Reshaping a nanobody against nitrate reductase

A tryptophan sat on a short helix near the C-terminal end of the target, offering a broad aromatic surface just ahead of a loop rich in aspartates. The target was a nitrate reductase sequence from Pseudomonadota, possibly a single domain of the protein, and the binder was a nanobody of 120 residues. The structures and binding effects described here were all predicted by computation, and none was measured.

Target sequence: MLKTTSRNAGKIEAVRQIKDWTRERFGLDDEVPVMVAEVACGLPGCPPIETIVTFWTAPETRHAFKAFKPATDVTVDDLPPSWMKNAIISDRDDLSCC

Starting nanobody: QVQLVESGGGLVQPGGSLRLSCAASGFTLSSYTISWVRQAPGEGFEWVSSITRRGRVYDGDSAKGRFTTSRDDAKNTLYLQMSNLQPEDTGVYYCATFLMAYGRGGGGSWGQGTQVTVSS

Co-folded model of the target and the binder:
């Protein structure tokens, strides 16, 4: 119980922190949807958990980046620099792991 | 080994044209979003354009109406056709992939750049 609660609280806090960093780095208003998700990857040589961050600056304009680590291990230095904001616009079905 | 090599830069007069090339080896360009970025002397990086895996092109303000980004899948090469160049376009131009780089070093996989100088 306590162990599971502590791990869930740590992940919830990490996700919130990543959203906050993302909004600050790219100058995003509160209305911009930001999503953070962990994705499992079973491929050899790949980290078992990857963190994907997605935000939409317009209905058809999806930005995405990955950190090759669990959300709890992500730091502010894992985020792309601010000038890359429009360089990380991506097609929606380009989410292969690793 | 993954490698990007830019070429085609040079000295041109204002109003001139250049075509930059970015040859990729070790991976398939059309599997990733690829971008042109530039850096003027003493300045930070500026995003110029991107082409997505499916071929959709996004242009920055500096590129709209003057630069055309394209990709030749058979040659595994990205191009930037620049026209009506102005002194403000002077800088080192890089091609970069960002999806390969996020968790493996942060800044993307980059070429060494090609110098574009626009002056009278």
């Amino acid at each position: 119980m306590l162990k599971t609660t502590s791990r869930n609280a740590g992940k919830i806090e990490a996700v919130r922190q990543i959203k906050d960093w993302t909004r600050e780095r790219f100058g995003l208003d509160d209305e911009v949807p930001v999503m953070v998700a962990e994705v499992a990857c079973g491929l050899p040589g790949c980290p078992p958990i990857e963190t994907i961050v997605t935000f939409w600056t317009a209905p058809e304009t999806r930005h995405a980046f990955k950190a090759f680590k669990p959300a709890t291990d992500v730091t502010v230095d894992d985020l792309p620099p601010s000038w890359m904001k429009n360089a990380i616009i991506s097609d929606r079905d380009d989410l292969s792991c690793c | 080994q993954v490698q990007l090599v830019e070429s085609g830069g040079g000295l041109v007069q204002p109003g001139g044209s250049l075509r930059l090339s970015c040859a990729a080896s070790g991976f398939t360009l059309s599997s990733y979003t690829i971008s042109w970025v530039r850096q003027a002397p003493g300045e930070g990086f500026e995003w110029v354009s991107s082409i997505t895996r499916r071929g959709r092109v996004y242009d920055g303000d500096s590129a709209k109406g003057r630069f055309t980004t394209s990709r030749d899948d058979a040659k595994n090469t990205l191009y930037l056709q620049m026209s009506n160049l102005q002194p403000e376009d002077t800088g080192v131009y890089y091609c970069a992939t960002f999806l390969m780089a996020y968790g493996r070093g942060g800044g993307g996989s980059w070429g060494q750049g090609t110098q574009v100088t626009v002056s009278s």

Residues are numbered sequentially along each chain, without an antibody numbering scheme. That tryptophan was the target's Trp83, and in the starting model the binder's framework residues Val37, Phe45 and Trp110 gathered around it, together with Phe98 of CDR3. The binder's Trp47 lay against target Asn86 and Ala87, while CDR2 reached along the loop from Ile89 to Asp94. A script chose the substitutions, all in the binder. Each candidate was built on and compared with the parent, meaning the best design up to that point.

1. The predicted effect of p.Thr52Leu on binding was neutral. In CDR2, Thr52 had rested against the target's Asp91 and formed a hydrogen bond with it. Leucine had no hydroxyl to offer, but it spread across target Ile89, Ser90 and Asp91, and the binder's Tyr102 picked up a contact with target Met84. The wider contact may have made up for the lost bond. The parent kept Thr52.

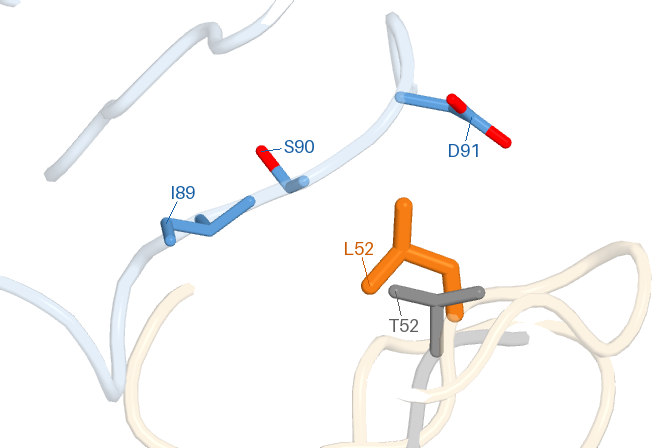
The p.Thr52Leu substitution beside target Ile89, Ser90 and Asp91, with the old side chain in gray, the new one in orange and target residues in blue. Dashes in these pictures mark polar contacts in a single prediction; the text follows the consensus of the predictions, so the two can differ.

2. The binder was changed by p.Tyr58Val, and the predicted consequence was impaired binding. The CDR2 residue Tyr58 had lain against the target's Ile89. With valine, the complex could not be modelled reliably, so there were no new contacts to interpret. Valine is hydrophobic but short, and it probably could not cover the surface that the ring had reached. The substitution was dropped.

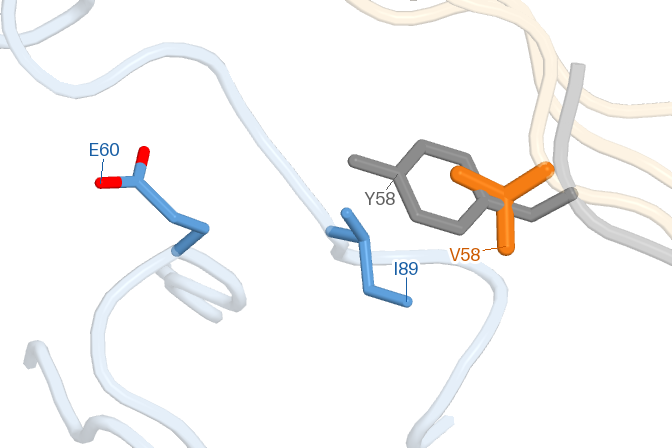
The p.Tyr58Val substitution with target Glu60 and Ile89.

3. When p.Ser35Phe was evaluated for its predicted effect on binding, the call was strongly unfavorable. Ser35, in CDR1, had only grazed the target's Ala87, and the variant yielded no trustworthy binding geometry. A light contact need not mean spare room: a phenyl ring here may have crowded the target helix or the binder's own neighboring side chains. Serine stayed.

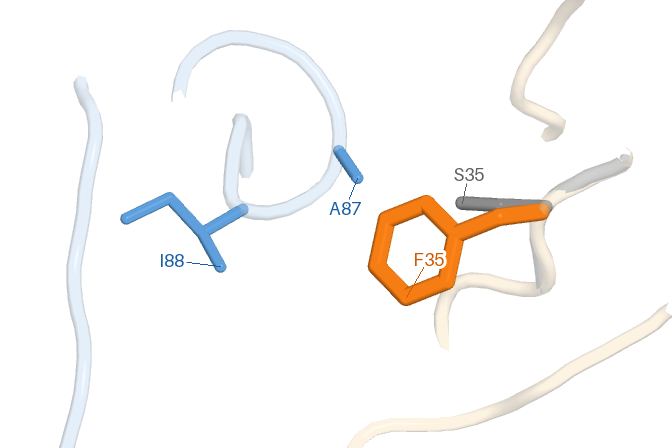
The p.Ser35Phe variant laid onto the parent's pose, with target Ala87 and Ile88.

4. The p.Tyr58Gln variant showed greatly reduced binding in the prediction. It gave up the CDR2 ring that met target Ile89, and again the placement of the nanobody was uncertain. Glutamine reaches farther than valine and can form hydrogen bonds, but it lacks a broad hydrophobic face. Together, the two variants suggested that neither hydrophobicity nor polar reach alone could stand in for tyrosine, which was retained.

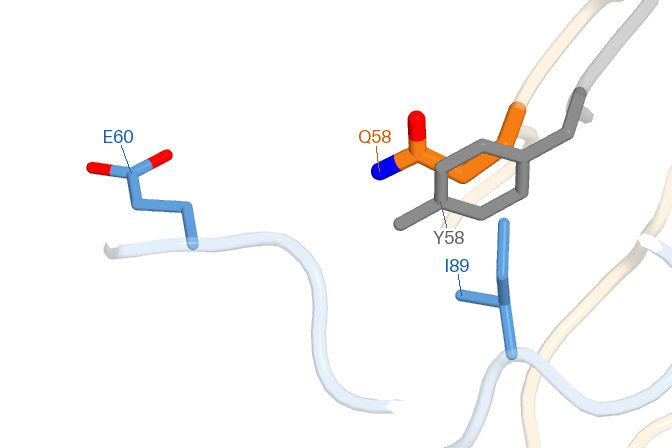
The p.Tyr58Gln substitution with target Glu60 and Ile89.

5. The effect of p.Arg53His on computed binding was strongly favorable. Arg53 in CDR2 had formed salt bridges with the target's Asp93 and Asp94. Histidine gave those up, made a backbone hydrogen bond to target Asp91 and settled against target Arg92. The binder's Ser31 also gained a backbone hydrogen bond to Arg92. Exposed salt bridges often contribute little because water competes for the charges, and a compact, mostly neutral ring may have fitted this loop better than a long cation near another arginine. This candidate became the parent.

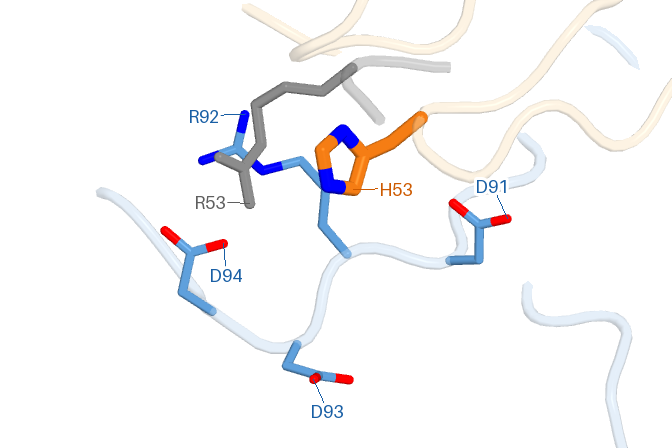
The p.Arg53His substitution with target Asp91, Arg92, Asp93 and Asp94.

6. With the binder changed by p.Tyr102Trp, the prediction was for no net effect on binding. In the parent, this CDR3 tyrosine had touched the target's Leu79 and Pro80. The larger tryptophan found no consistent partner on the target. Since losing those contacts made so little difference, they were probably peripheral to the interface. Tyr102 remained.

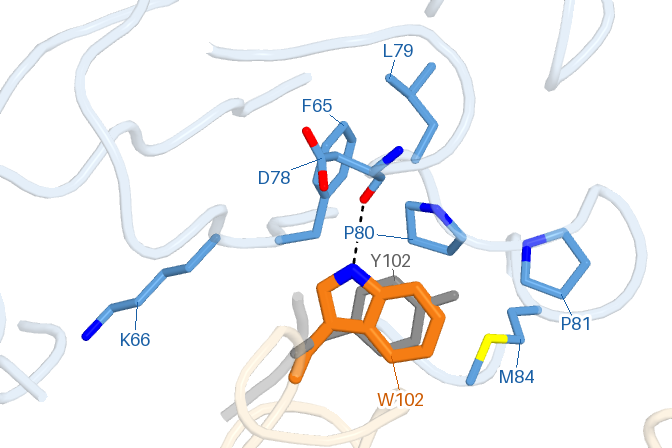
The p.Tyr102Trp substitution among target residues including Phe65, Leu79, Pro80 and Met84.

7. The p.Arg56Lys substitution was assessed next, and the computed call on binding was neutral. Arg56 of CDR2 had formed a salt bridge with the target's Glu60. Lysine preserved the positive charge but held no lasting contact with the target. That ion pair therefore appeared dispensable in this parent, although arginine was kept because the change brought no gain.

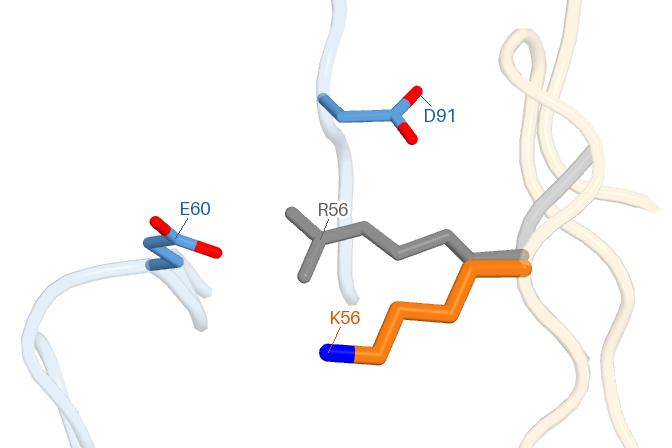
The p.Arg56Lys substitution with target Glu60 and Asp91.

8. The p.Arg54Ser variant showed reduced predicted binding. In CDR2, Arg54 had lain along the target's Asp91, made a backbone hydrogen bond to it and formed a salt bridge with target Asp93. Serine kept the backbone bond and added a hydrogen bond to Asp91, but the packing and the salt bridge disappeared. The neighboring His53 also lost its backbone bond to Asp91. A long, positive side chain seemed to suit this acidic spot and perhaps steadied the adjacent residue, so the parent stood.

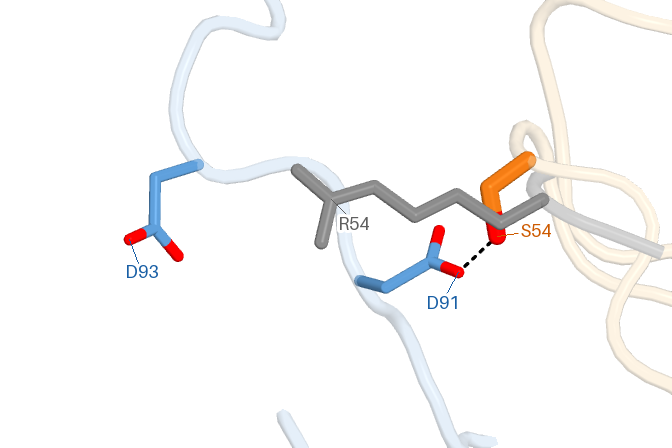
The p.Arg54Ser substitution with target Asp91 and Asp93.

9. The modelled effect of p.Gly105Ser on binding was neutral. Gly105, in the glycine-rich end of CDR3, had just brushed the target's Phe68, and serine made no persistent contact. The loop apparently tolerated a small side chain here without profiting from it. The substitution was not carried forward.

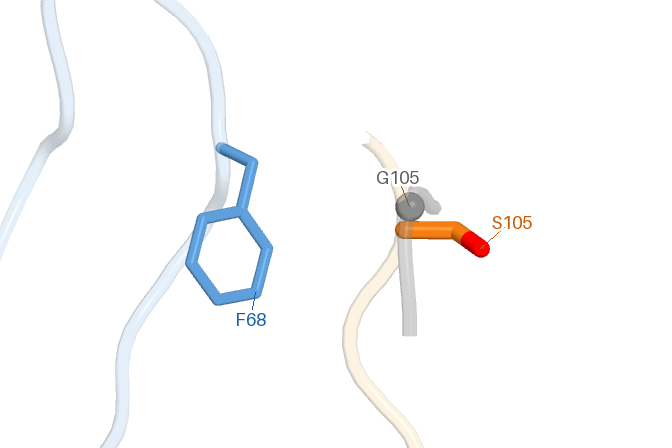
The p.Gly105Ser substitution near target Phe68.

10. The binder was altered by p.Leu99Asp, and what followed in the prediction was enhanced binding. Leu99 in CDR3 had sat against the target's Ile88 and Ser90, whereas aspartate formed a hydrogen bond with Ser90. Elsewhere, the binder's Tyr32 came into contact with target Arg92, and its Tyr58 gained a hydrogen bond to target Thr61. A carboxylate is a good partner for a serine hydroxyl, and this directional bond may have seated the nanobody more precisely than leucine's nonpolar contact. The candidate became the new parent.

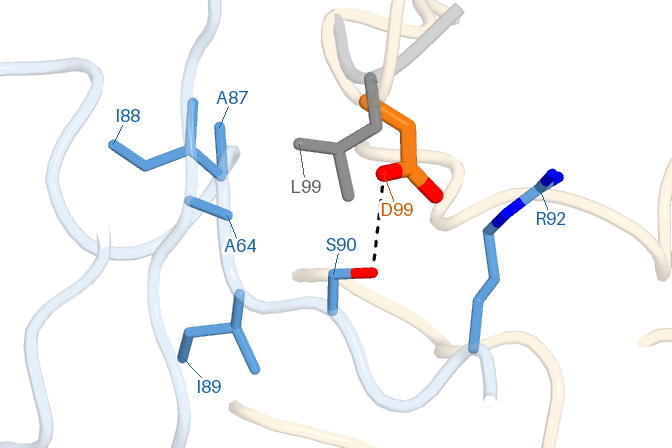
The p.Leu99Asp substitution among target residues including Ile88, Ser90 and Arg92.

11. The pair p.His53Asn and p.Arg104Leu was evaluated together, and the predicted effect on binding was unfavorable. In CDR2, Asn53 touched target Asp91 but lacked histidine's backbone hydrogen bond to it and its contact with target Arg92. The binder's Arg54 lost its own backbone bond to Asp91 as well. In CDR3, Arg104 had rested against target Phe68 and Cys98, while leucine only skimmed Phe68. Both regions lost contact, so the cost could not be assigned to either substitution. Neither was kept.

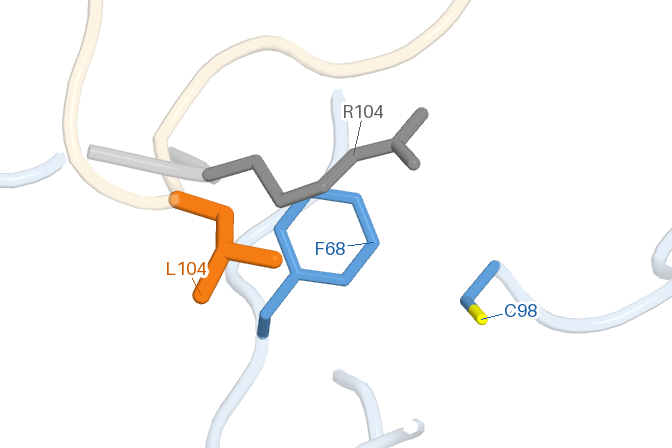
The p.Arg104Leu substitution with target Phe68 and Cys98.

12. The p.Tyr58Ser variant showed sharply reduced binding in the model. In this parent, Tyr58 lay against the target's Thr61 and Ile89 and was hydrogen-bonded to Thr61. Serine held on to neither, and the nanobody shifted on the target. Other links vanished too: binder Ser50 to the backbone of target Asn86, binder Arg56 to target Glu60, and binder Asp99 to target Ser90. Considered alongside valine and glutamine, this suggested that the tyrosine ring helped set the orientation of the whole binder. Tyr58 stayed.

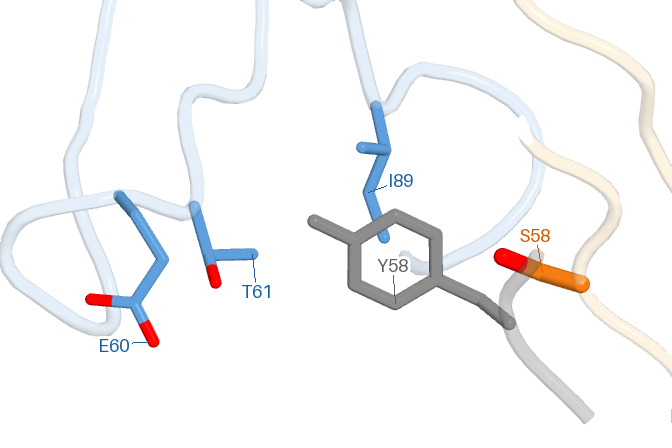
The p.Tyr58Ser substitution with target Glu60, Thr61 and Ile89.

13. The predicted effect of p.Tyr32Asp on binding was detrimental. Tyr32 of CDR1 had leaned on the target's Arg92. Aspartate kept that contact and added a salt bridge to Arg92 and a hydrogen bond to target Ser90. In CDR3, Met100 gained a backbone-to-backbone hydrogen bond with target Lys66, and Ala101 met target Phe68. Against these gains, the binder lost the hydrogen bonds from Ser31 to target Arg92, from Tyr58 to target Thr61 and from Asp99 to target Ser90. The new carboxylate may have competed with Asp99 for the same serine, disturbing a better arrangement. The parent was unchanged.

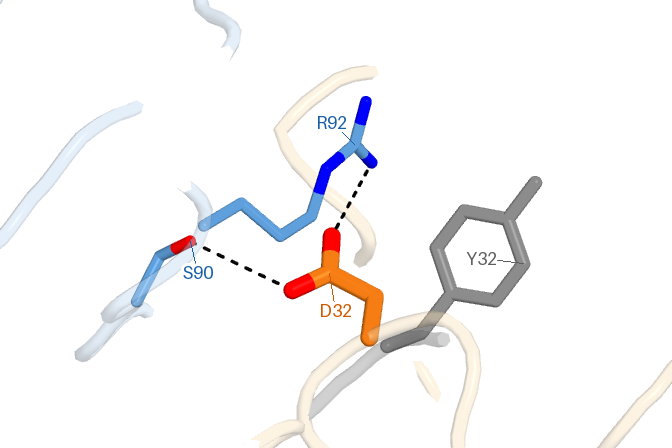
The p.Tyr32Asp substitution with target Ser90 and Arg92.

14. The binder was changed by both p.Ser50Met and p.Gly103Thr, and the expected result was severely impaired binding. Ser50 in CDR2 had formed a hydrogen bond with the backbone of target Asn86, which methionine exchanged for contact with target Ile89. Gly103 in CDR3 had lightly met target Lys66 and Phe68, and threonine made no stable contact. The binder also lost Tyr32's contact with target Arg92, His53's backbone bond to target Asp91 and Arg56's salt bridge with target Glu60. Extra bulk at position 50 or reduced flexibility at 103 could have been responsible, but the two were not tested separately. Both were discarded.

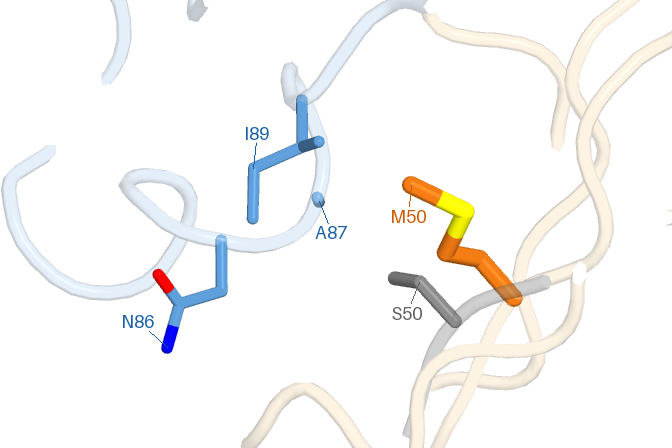
The p.Ser50Met substitution with target Asn86, Ala87 and Ile89.

15. The combination of p.Arg54Lys and p.Met100Ile was evaluated for predicted binding, and the call was favorable. In CDR2, Lys54 preserved arginine's packing and backbone hydrogen bond with target Asp91 and its salt bridge with target Asp93, losing only a further bond to the Asp91 backbone. In CDR3, Met100 had made only glancing contact with target Lys66, Arg92 and Cys98. Isoleucine nestled into a largely hydrophobic patch formed by target Ile52, Ala64, Phe65, Lys66 and Leu95. The binder's Asp99 also drew against target Ser90, and Ala101 met target Arg92 while Tyr32 let go of it. The new packing by a branched, less flexible side chain was a plausible source of the gain, though no variant isolated it. Both substitutions passed into the parent.

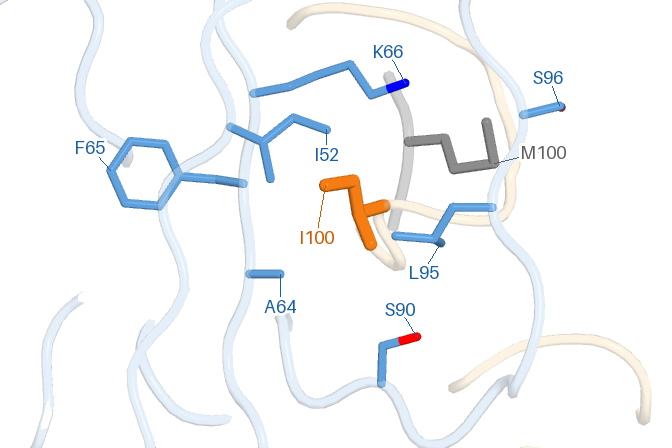
The p.Met100Ile substitution among target residues including Ile52, Ala64, Phe65, Lys66 and Leu95.

16. The p.Asp99Leu variant showed much weaker predicted binding. Restoring the original CDR3 leucine removed aspartate's hydrogen bond and packing with target Ser90, and leucine found no regular contact in return. Next door, Ile100 lost touch with target Ile52 and Phe65, and the binder's Arg56 lost its salt bridge with target Glu60. A new contact between binder Trp47 and target Trp83 did not compensate. The reversal agreed with candidate 10 and suggested that Asp99 also helped hold Ile100 in its patch. Aspartate was retained.

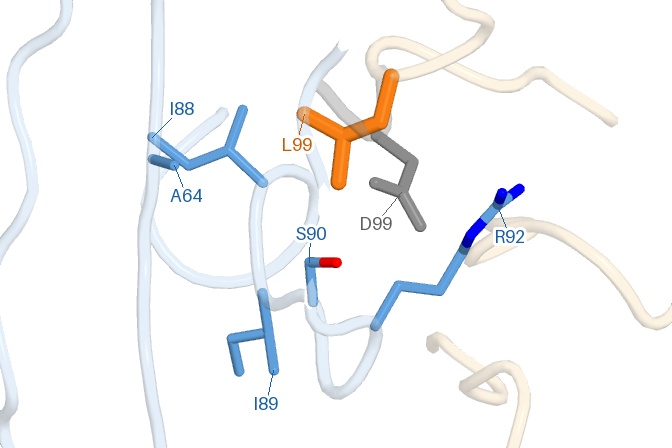
The p.Asp99Leu substitution among target residues including Ile88, Ser90 and Arg92.

The best design overall was candidate 15, carrying p.Arg53His, p.Arg54Lys, p.Leu99Asp and p.Met100Ile. Its predicted binding was far better than that of the starting nanobody, and its interface was modelled with confidence.

Final nanobody: QVQLVESGGGLVQPGGSLRLSCAASGFTLSSYTISWVRQAPGEGFEWVSSITHKGRVYDGDSAKGRFTTSRDDAKNTLYLQMSNLQPEDTGVYYCATFDIAYGRGGGGSWGQGTQVTVSS

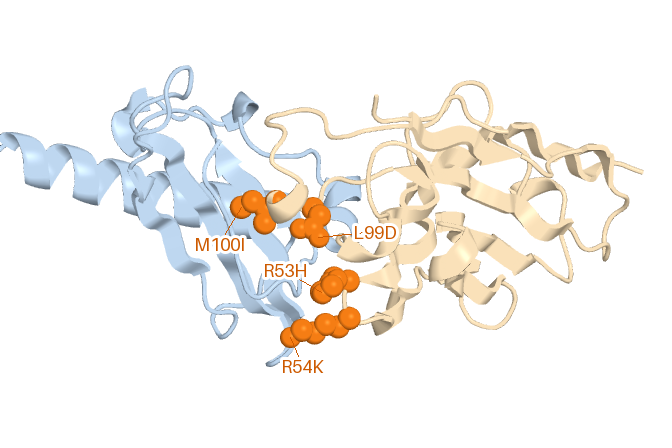
The whole final complex, with the target in pale blue, the binder in pale orange and the side chains that differ from the start as orange spheres.

The predictions favored a binder that covered the target's helix with hydrophobic side chains and met the following loop with well-placed polar ones. Binder Val37, Phe45, Phe98 and Trp110 surrounded target Trp83, with Trp47 beside target Asn86 and Ala87, although none of these was varied. Along the loop, the preferred residues were a compact histidine at binder position 53 against target Asp91 and Arg92, a long cation at 54 reaching target Asp93, and aspartate at 99 paired with target Ser90. Position 58 called for the tyrosine ring over target Thr61 and Ile89. Isoleucine at 100, introduced together with Lys54, filled the patch around target Ile52, Phe65 and Leu95.

The predictions argued against smaller, nonaromatic residues at binder position 58, a bulky ring at 35, serine at 54, leucine at 99 and a second carboxylate near target Ser90 from position 32. The paired changes at 50 and 103, and at 53 and 104, were also disfavored, while the substitutions tried at 52, 56, 102 and 105 made little difference. Salt bridges alone were a poor guide: the better designs tended to be those that kept close packing and hydrogen bonds along the target's loop from Ser90 to Arg92.